The target is a bacterial protein annotated as a hydrogenase, and the chain used here may be a single domain of it. Its site is a mostly helical, largely nonpolar surface with a few charged and polar side chains, met by an 83-residue minibinder of three helices. All structures and binding effects here are computed predictions, with no experimental measurement behind them.

Target sequence: MAQDTDRRLVRHGMVLFLLGLMTGTQQRRFTNMRMALSAHLEGVMNGTFLMALGATWGQVNLPRRIGQATRWAALYGTYGNWLFTTLGAALGTAAANPTLSQGHHGTPRQEKVVLLGFRSMRYAFLTAVVLILVGLSRPKTKSTQAEQQHANSQSVEPPTLQVV

Starting binder: HHDDDDDDEEEELFAELGELAIRLVGKIFDGDGDDARDEIRSLARRLKRVLNRLRDFAEENGLQPAVDASKAAVKLLEIVMRN

Predicted structure:
């Protein structure tokens, strides 16, 4: 059970889920409340994606370096989806999500930053999804057995200051 | 379970999603054996159902970034359900 789980991804999923909920509690404080509603949903949905990815990581058969890159791309794509939509809601930018703009506009620099941020996270997320699908389709190799032995070493929880 | 005039179904869906996600993670970390696997599949199925309802809400409100995020999450939950 523990050897199939990436605990860091699960923890990030829980954090992003919470950020999504907090965006929802603050929705009326945003310049663009409709875009803030989208960010609210994105936080919980992307947080759930990371939890599920973490729970299934042992089934994603990728070389070690590519697997690390895939996890980082997934983190950037998920946090970025929430972050840049939230930033767009706060600044009132339109270009990245024109159907959600509600007549708001940011400064030209704000528009460029949010647009480029949103596009870059989209490419990162698409790349991560493709690599995850590849990893789910590959048969296991002998090196995968060594990686599972590492996960079985019970290194998931370093000593903490408190117990349950 | 309720038919009150409150149309805040989305708030109930967020609460249900949170509860199910926490339970799923807890079972994945703590559970062992066939009973735990059955519960994990059941929790993943319920999570998928809630996410699909939230996606429908996002579609009705034109919230395309949220629709896209939900599709990816649902696909991973389907993998959890198979295992």
């Amino acid at each position: 059970m523990a050897q199939d789980t990436d605990r860091r991804l699960v923890r990030h999923g829980m954090v992003l889920f919470l950020l999504g909920l907090m965006t929802g509690t603050q929705q009326r404080r945003f310049t663009n409340m409709r875009m803030a509603l989208s960010a609210h949903l994105e936080g919980v949905m992307n947080g759930t994606f990371l939890m599920a990815l973490g729970a299934t990581w042992g089934q994603v058969n990728l070389p070690r370096r590519i697997g690390q890159a895939t996890r980082w791309a997934a983190l950037y794509g998920t946090y970025g989806n929430w972050l840049f939509t939230t930033l767009g809601a706060a600044l009132g930018t339109a270009a990245a999500n024109p159907t959600l703009s509600q007549g708001h506009h940011g400064t030209p620099r704000q528009e460029k930053v949010v647009l480029l941020g949103f596009r870059s996270m989209r490419y990162a997320f698409l790349t991560a999804v493709v690599l995850i699908l590849v990893g789910l389709s590959r048969p296991k190799t002998k090196s995968t057995q060594a990686e599972q032995q590492h996960a079985n070493s019970q290194s998931v929880e370093p000593p903490t200051l408190q117990v349950v | 379970h309720h038919d009150d005039d409150d149309d805040d179904e989305e708030e109930e869906l967020f609460a249900e999603l949170g509860e199910l996600a926490i339970r799923l993670v807890g079972k994945i970390f703590d559970g062992d054996g066939d009973d735990a696997r059955d519960e994990i599949r059941s929790l993943a199925r319920r999570l998928k159902r809630v996410l699909n309802r939230l996606r429908d809400f996002a579609e009705e409100n034109g919230l395309q970034p949220a629709v896209d995020a939900s599709k990816a999450a649902v696909k991973l939950l389907e993998i959890v359900m198979r295992n």

Each design is made from the best one so far, called the parent, and every swap is in the binder.

The first design combines A21V, L24F, I28V and N83S. In binder helix 1, Ala21 rests on target Met51, Leu24 has no stable partner, and Ile28 meets target Thr5 and Ala55; the terminal Asn83 hydrogen-bonds to target Gln59. The design ranks higher and becomes the parent. Val21 adds target Met14 and Phe17, Phe24 lies against target Met51 and Ala55, and Val28 and Ser83 keep the old contacts. Fuller nonpolar packing probably explains the gain, though no single swap can be credited.

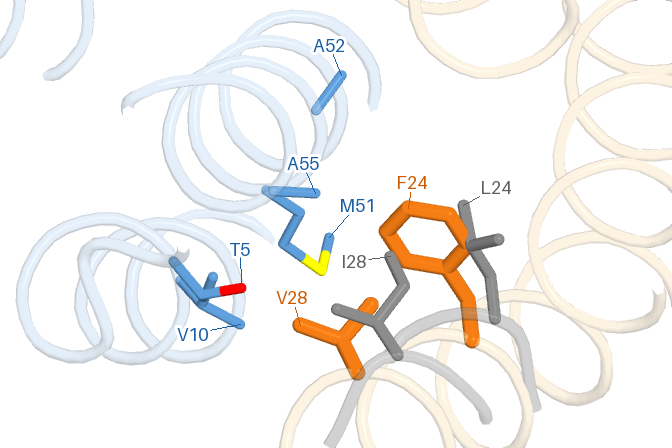
I28V and L24F near target Thr5, Met51 and Ala55, with old side chains gray, new ones orange and target residues blue. Here and below, any dashes link polar atoms that lie close in one sampled model; the text goes by what most predictions agree on, which may be fewer bonds.

V25Y replaces a helix 1 valine that touches target Val10, Met14 and Met51. Predicted binding is about the same, so the valine stays. Tyrosine keeps the first two partners and loses Met51, suggesting that the larger ring finds no extra surface to cover.

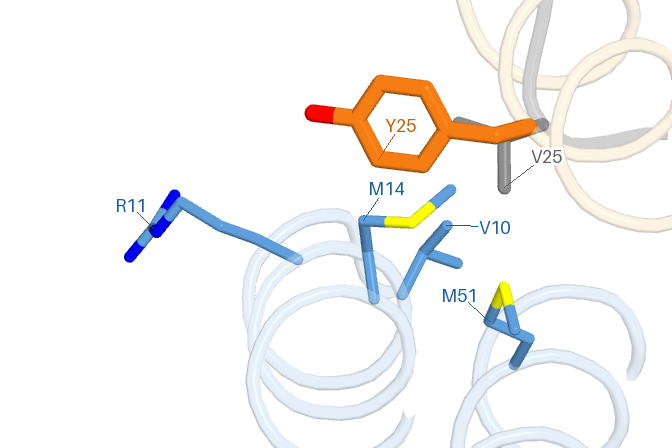
V25Y among target Val10, Arg11, Met14 and Met51.

In helix 3, S70A removes the hydroxyl from a serine lying against target Met45. This design ranks better, and the swap is carried forward. Ala70 touches the same methionine, so no new partner explains the gain. A methyl group likely suits that nonpolar neighbor better than a hydroxyl does, and alanine also favors a helix.

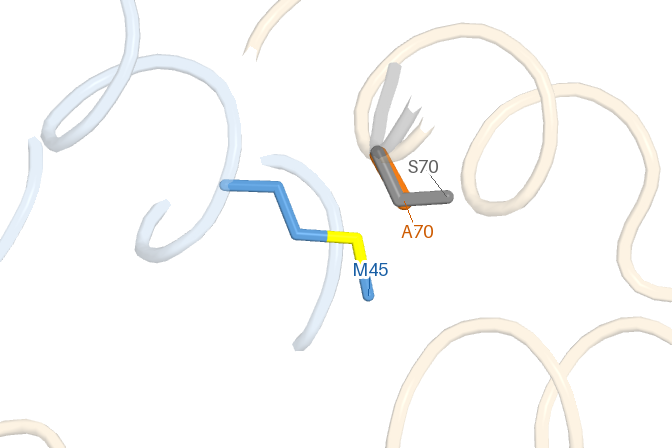
S70A beside target Met45.

The next design makes L17G, P65Y, A70V and L76Y. Binder Leu17 in helix 1 contacts target Phe17 and Val44. In helix 3, Pro65 meets target Glu42, Leu100 and Phe118, Ala70 meets target Met45, and Leu76 meets target Phe49, Ala52 and Leu53. The combination ranks far lower and is dropped. The binder cannot be placed reliably, so its new contacts are unknown. Glycine may leave a hole while the larger residues crowd helix 3, but these effects cannot be separated.

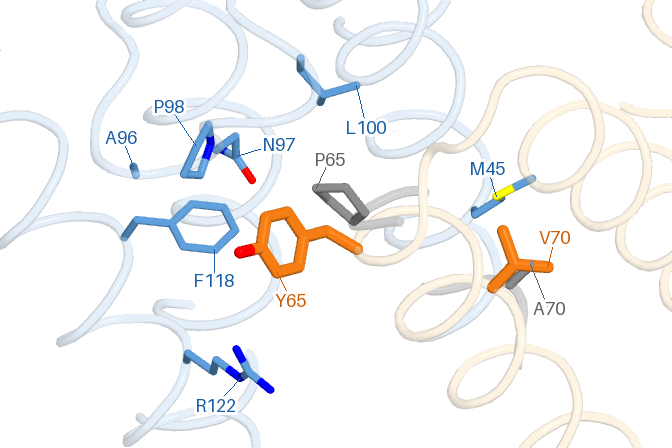
P65Y and A70V, laid onto the parent's pose, near target Met45, Leu100 and Phe118.

E11Q neutralizes a helix 1 glutamate that has no lasting contact with the target. The ranking hardly moves, and the parent stands. Glutamine finds no partner either, so this charge appears to matter little.

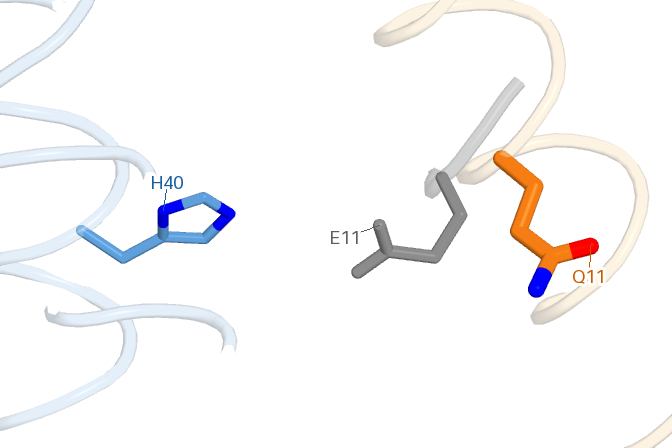
E11Q with target His40.

F57V, G62A, A66S and A73L come together. Binder Phe57 in helix 2 covers target Leu37 and Leu41, and Gly62 in the following loop grazes target Arg34, Thr99 and Leu100. In helix 3, Ala66 sits on target Leu41 and Ala73 on target Phe49. Predicted binding is far weaker, and none of the swaps is kept. No dependable bound arrangement emerges. Lost aromatic packing, a stiffer loop, a hydroxyl against leucine and crowding at Phe49 are all possible causes.

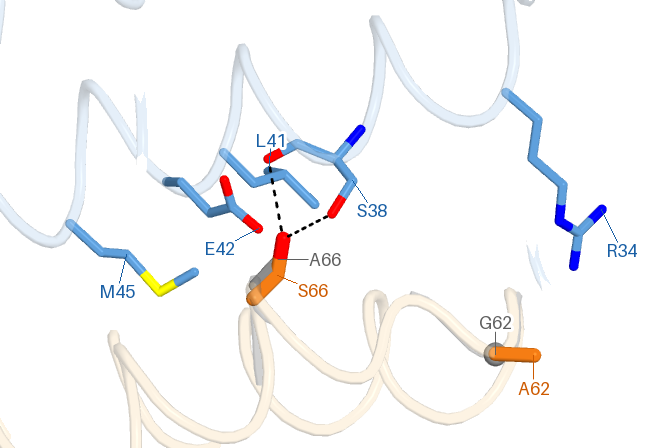
A66S and G62A near target Arg34, Ser38 and Leu41.

Another design joins L51E, F57L, A72P and L76A. In binder helix 2, Leu51 touches target Thr48, and Phe57 touches target Leu37 and Leu41. In helix 3, Ala72 lies against target Phe49 and Phe125, and Leu76 against target Phe49, Ala52 and Leu53. It ranks far worse and is set aside. Its placement is too uncertain to show contacts. Proline may disrupt helix 3, glutamate may bury a charge, and the other swaps remove nonpolar surface, but blame cannot be assigned among them.

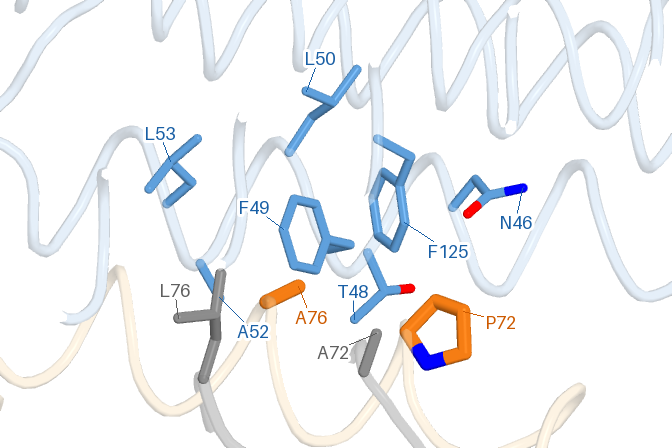
L76A and A72P, laid onto the parent's pose, near target Phe49, Leu53 and Phe125.

F29E puts an acid in place of the helix 1 phenylalanine that leans on target Arg7 and Val10. The design ranks far lower, so Phe29 remains. Glutamate only brushes target Arg7, Val10 and Arg11, and a new contact between binder Leu51 and target Met45 does not compensate. Despite its positive charges, this patch seems to want nonpolar cover for the valine and the arginine's hydrocarbon stem.

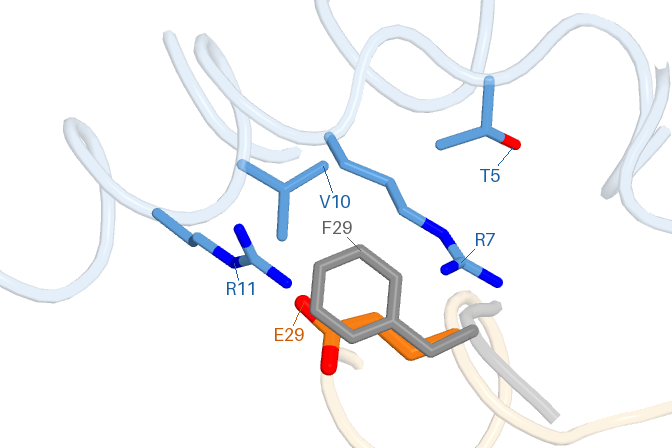
F29E near target Arg7, Val10 and Arg11.

F14V shrinks the helix 1 residue that contacts target His40, Leu41 and Val44. The result is roughly level with the parent, which is retained. Valine only skims those residues and target Leu21. However, binder Glu10 now hydrogen-bonds to target His40 and touches target Leu41, and binder Leu51 reaches target Met45. These contacts may offset the missing ring.

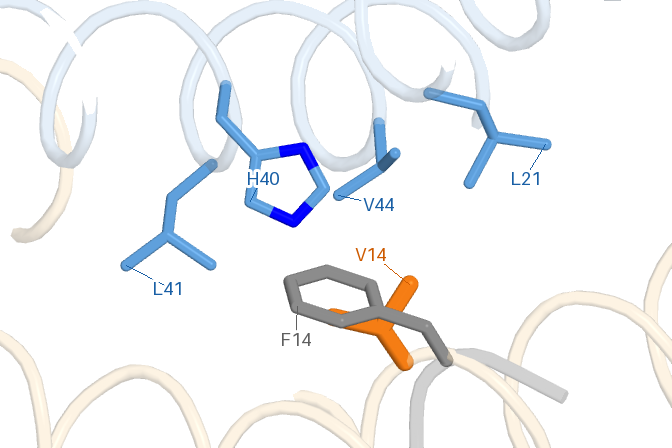
F14V facing target Leu21, His40, Leu41 and Val44.

L76M changes the helix 3 leucine seated among target Phe49, Ala52 and Leu53. Predicted binding is stronger, making this design the parent. Met76 has the same partners, so the contacts alone do not explain the improvement. Its flexible, unbranched chain may fit them more comfortably.

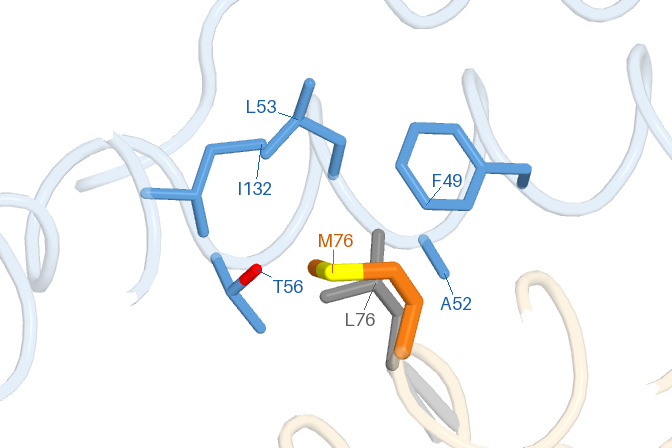
L76M among target Phe49, Ala52, Leu53 and Ile132.

H1F alters the binder's first residue, a loop histidine with no settled target partner. The rank is essentially unchanged, and the swap is not adopted. Phenylalanine also stays clear of the target, which presumably leaves its ring nothing to contribute.

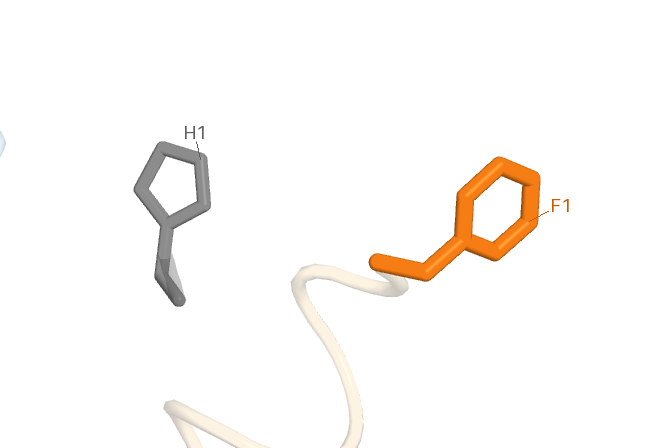
H1F, with the parent laid onto the new pose and no target residue near enough to draw.

F24M, A58F, A69G and A72R span all three helices. Binder Phe24 rests on target Met51 and Ala55, while Ala58 just reaches target Leu41. Binder Ala69 meets target Met45, and Ala72 meets target Phe49 and Phe125. This set ranks far worse and is discarded. The modelled complex is too uncertain to read. Arginine between aromatic rings, extra bulk at position 58, a helix loosened by glycine or the loss of Phe24 could each contribute.

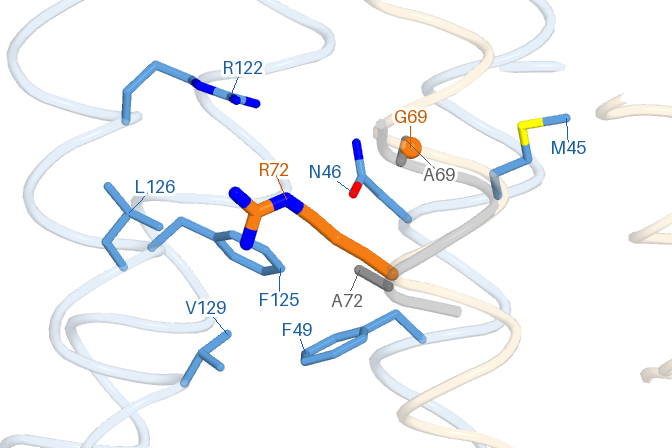
A72R and A69G, laid onto the parent's pose, near target Met45, Phe49 and Phe125.

G18F adds a ring where a helix 1 glycine lightly touches target Phe17. The design ranks about level, and the glycine is kept. Phe18 settles against target Leu21, and binder Ile40 picks up target Met1. There seems to be room for the ring, but the contacts do not explain why it brings no gain.

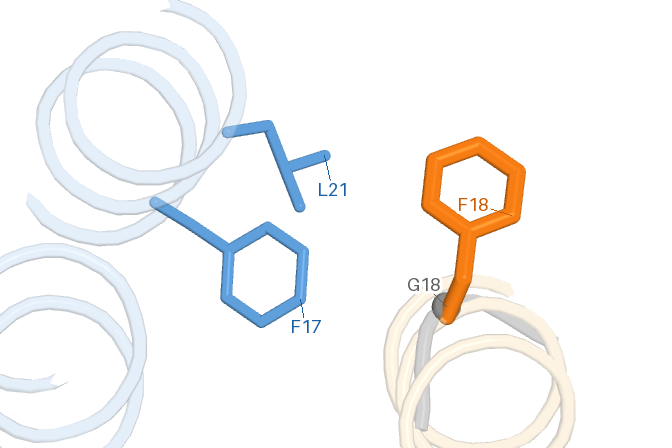
G18F beside target Phe17 and Leu21.

F29L replaces a phenylalanine that, in the current parent, touches target Arg7, Val10 and Arg11 and has a backbone hydrogen bond with Arg7. Predicted binding changes little, leaving the parent in place. Leucine keeps that bond and the packing against Arg7 and Val10. Elsewhere, binder Phe24 gains target Ala52, Val28 loses target Thr5, and Asp68 loses its salt bridge to target Arg122. Taken with F29E, this suggests that position 29 needs nonpolar bulk but not necessarily a ring.

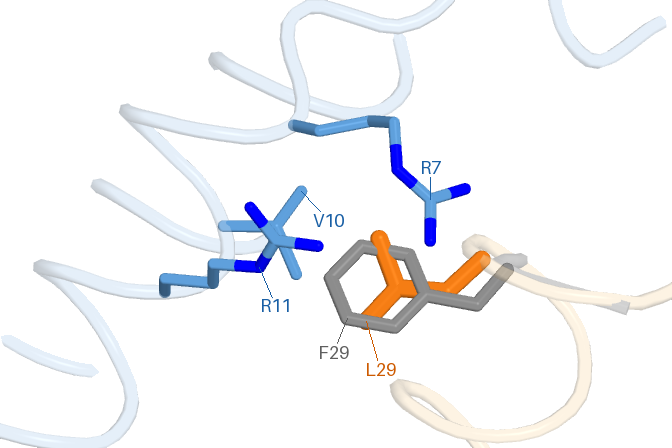
F29L against target Arg7, Val10 and Arg11.

A58V enlarges a helix 2 alanine in faint contact with target Leu41. The design ranks far lower, and alanine stays. Valine only grazes target Met45, while binder Phe14 loses target Val44 and binder Val28 loses target Thr5 and Ala55. Because those losses fall on helix 1, the branched side chain may be disturbing how the binder's helices sit together.

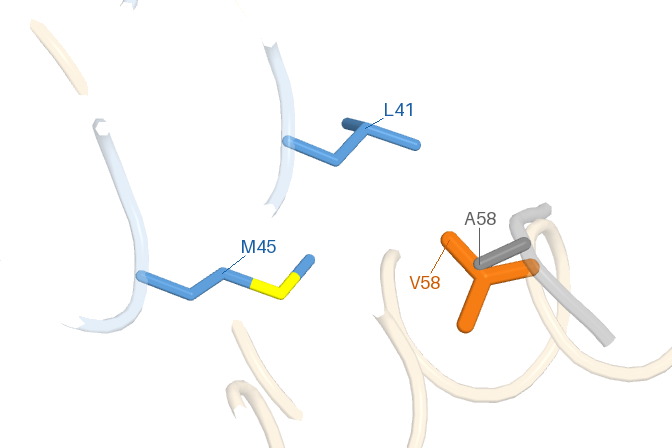
A58V near target Leu41 and Met45.

The best design carries A21V, L24F, I28V, S70A, L76M and N83S. It ranks far higher than the starting binder, and its interface is predicted with confidence.

Final binder: HHDDDDDDEEEELFAELGELVIRFVGKVFDGDGDDARDEIRSLARRLKRVLNRLRDFAEENGLQPAVDAAKAAVKMLEIVMRS

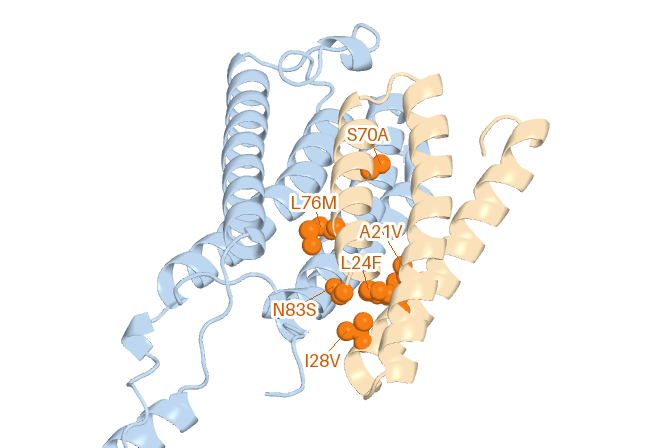
The whole final complex, with the target pale blue, the binder pale orange and side chains that differ from the start as orange spheres.

The predictions favor a broad nonpolar face with side chains sized to their surroundings. On binder helix 1, Leu17, Val21, Phe24, Val25 and Val28 cover the region around target Phe17, Met51 and Ala55, and position 29 wants phenylalanine or leucine against target Arg7 and Val10. Binder Phe57 and Leu63 cover target Leu37 and its neighbors. On helix 3, alanines at 66, 69, 70, 72 and 73 lie close to target Leu41, Met45 and Phe49, although only position 70 is tested alone, and methionine is preferred to leucine at 76. Hydrogen bonds from binder Asn61 to target Arg34 and from binder Ser83 to target Gln59 accompany this face, with their individual worth untested.

The predictions argue against glutamate at 29, valine at 58 and, less specifically, combined swaps that put bulk, charge or proline on the alanine face of helix 3. Valine is tolerated at 14, while added rings at 18 or 25 and the swaps away from the interface at 1 and 11 offer no predicted benefit.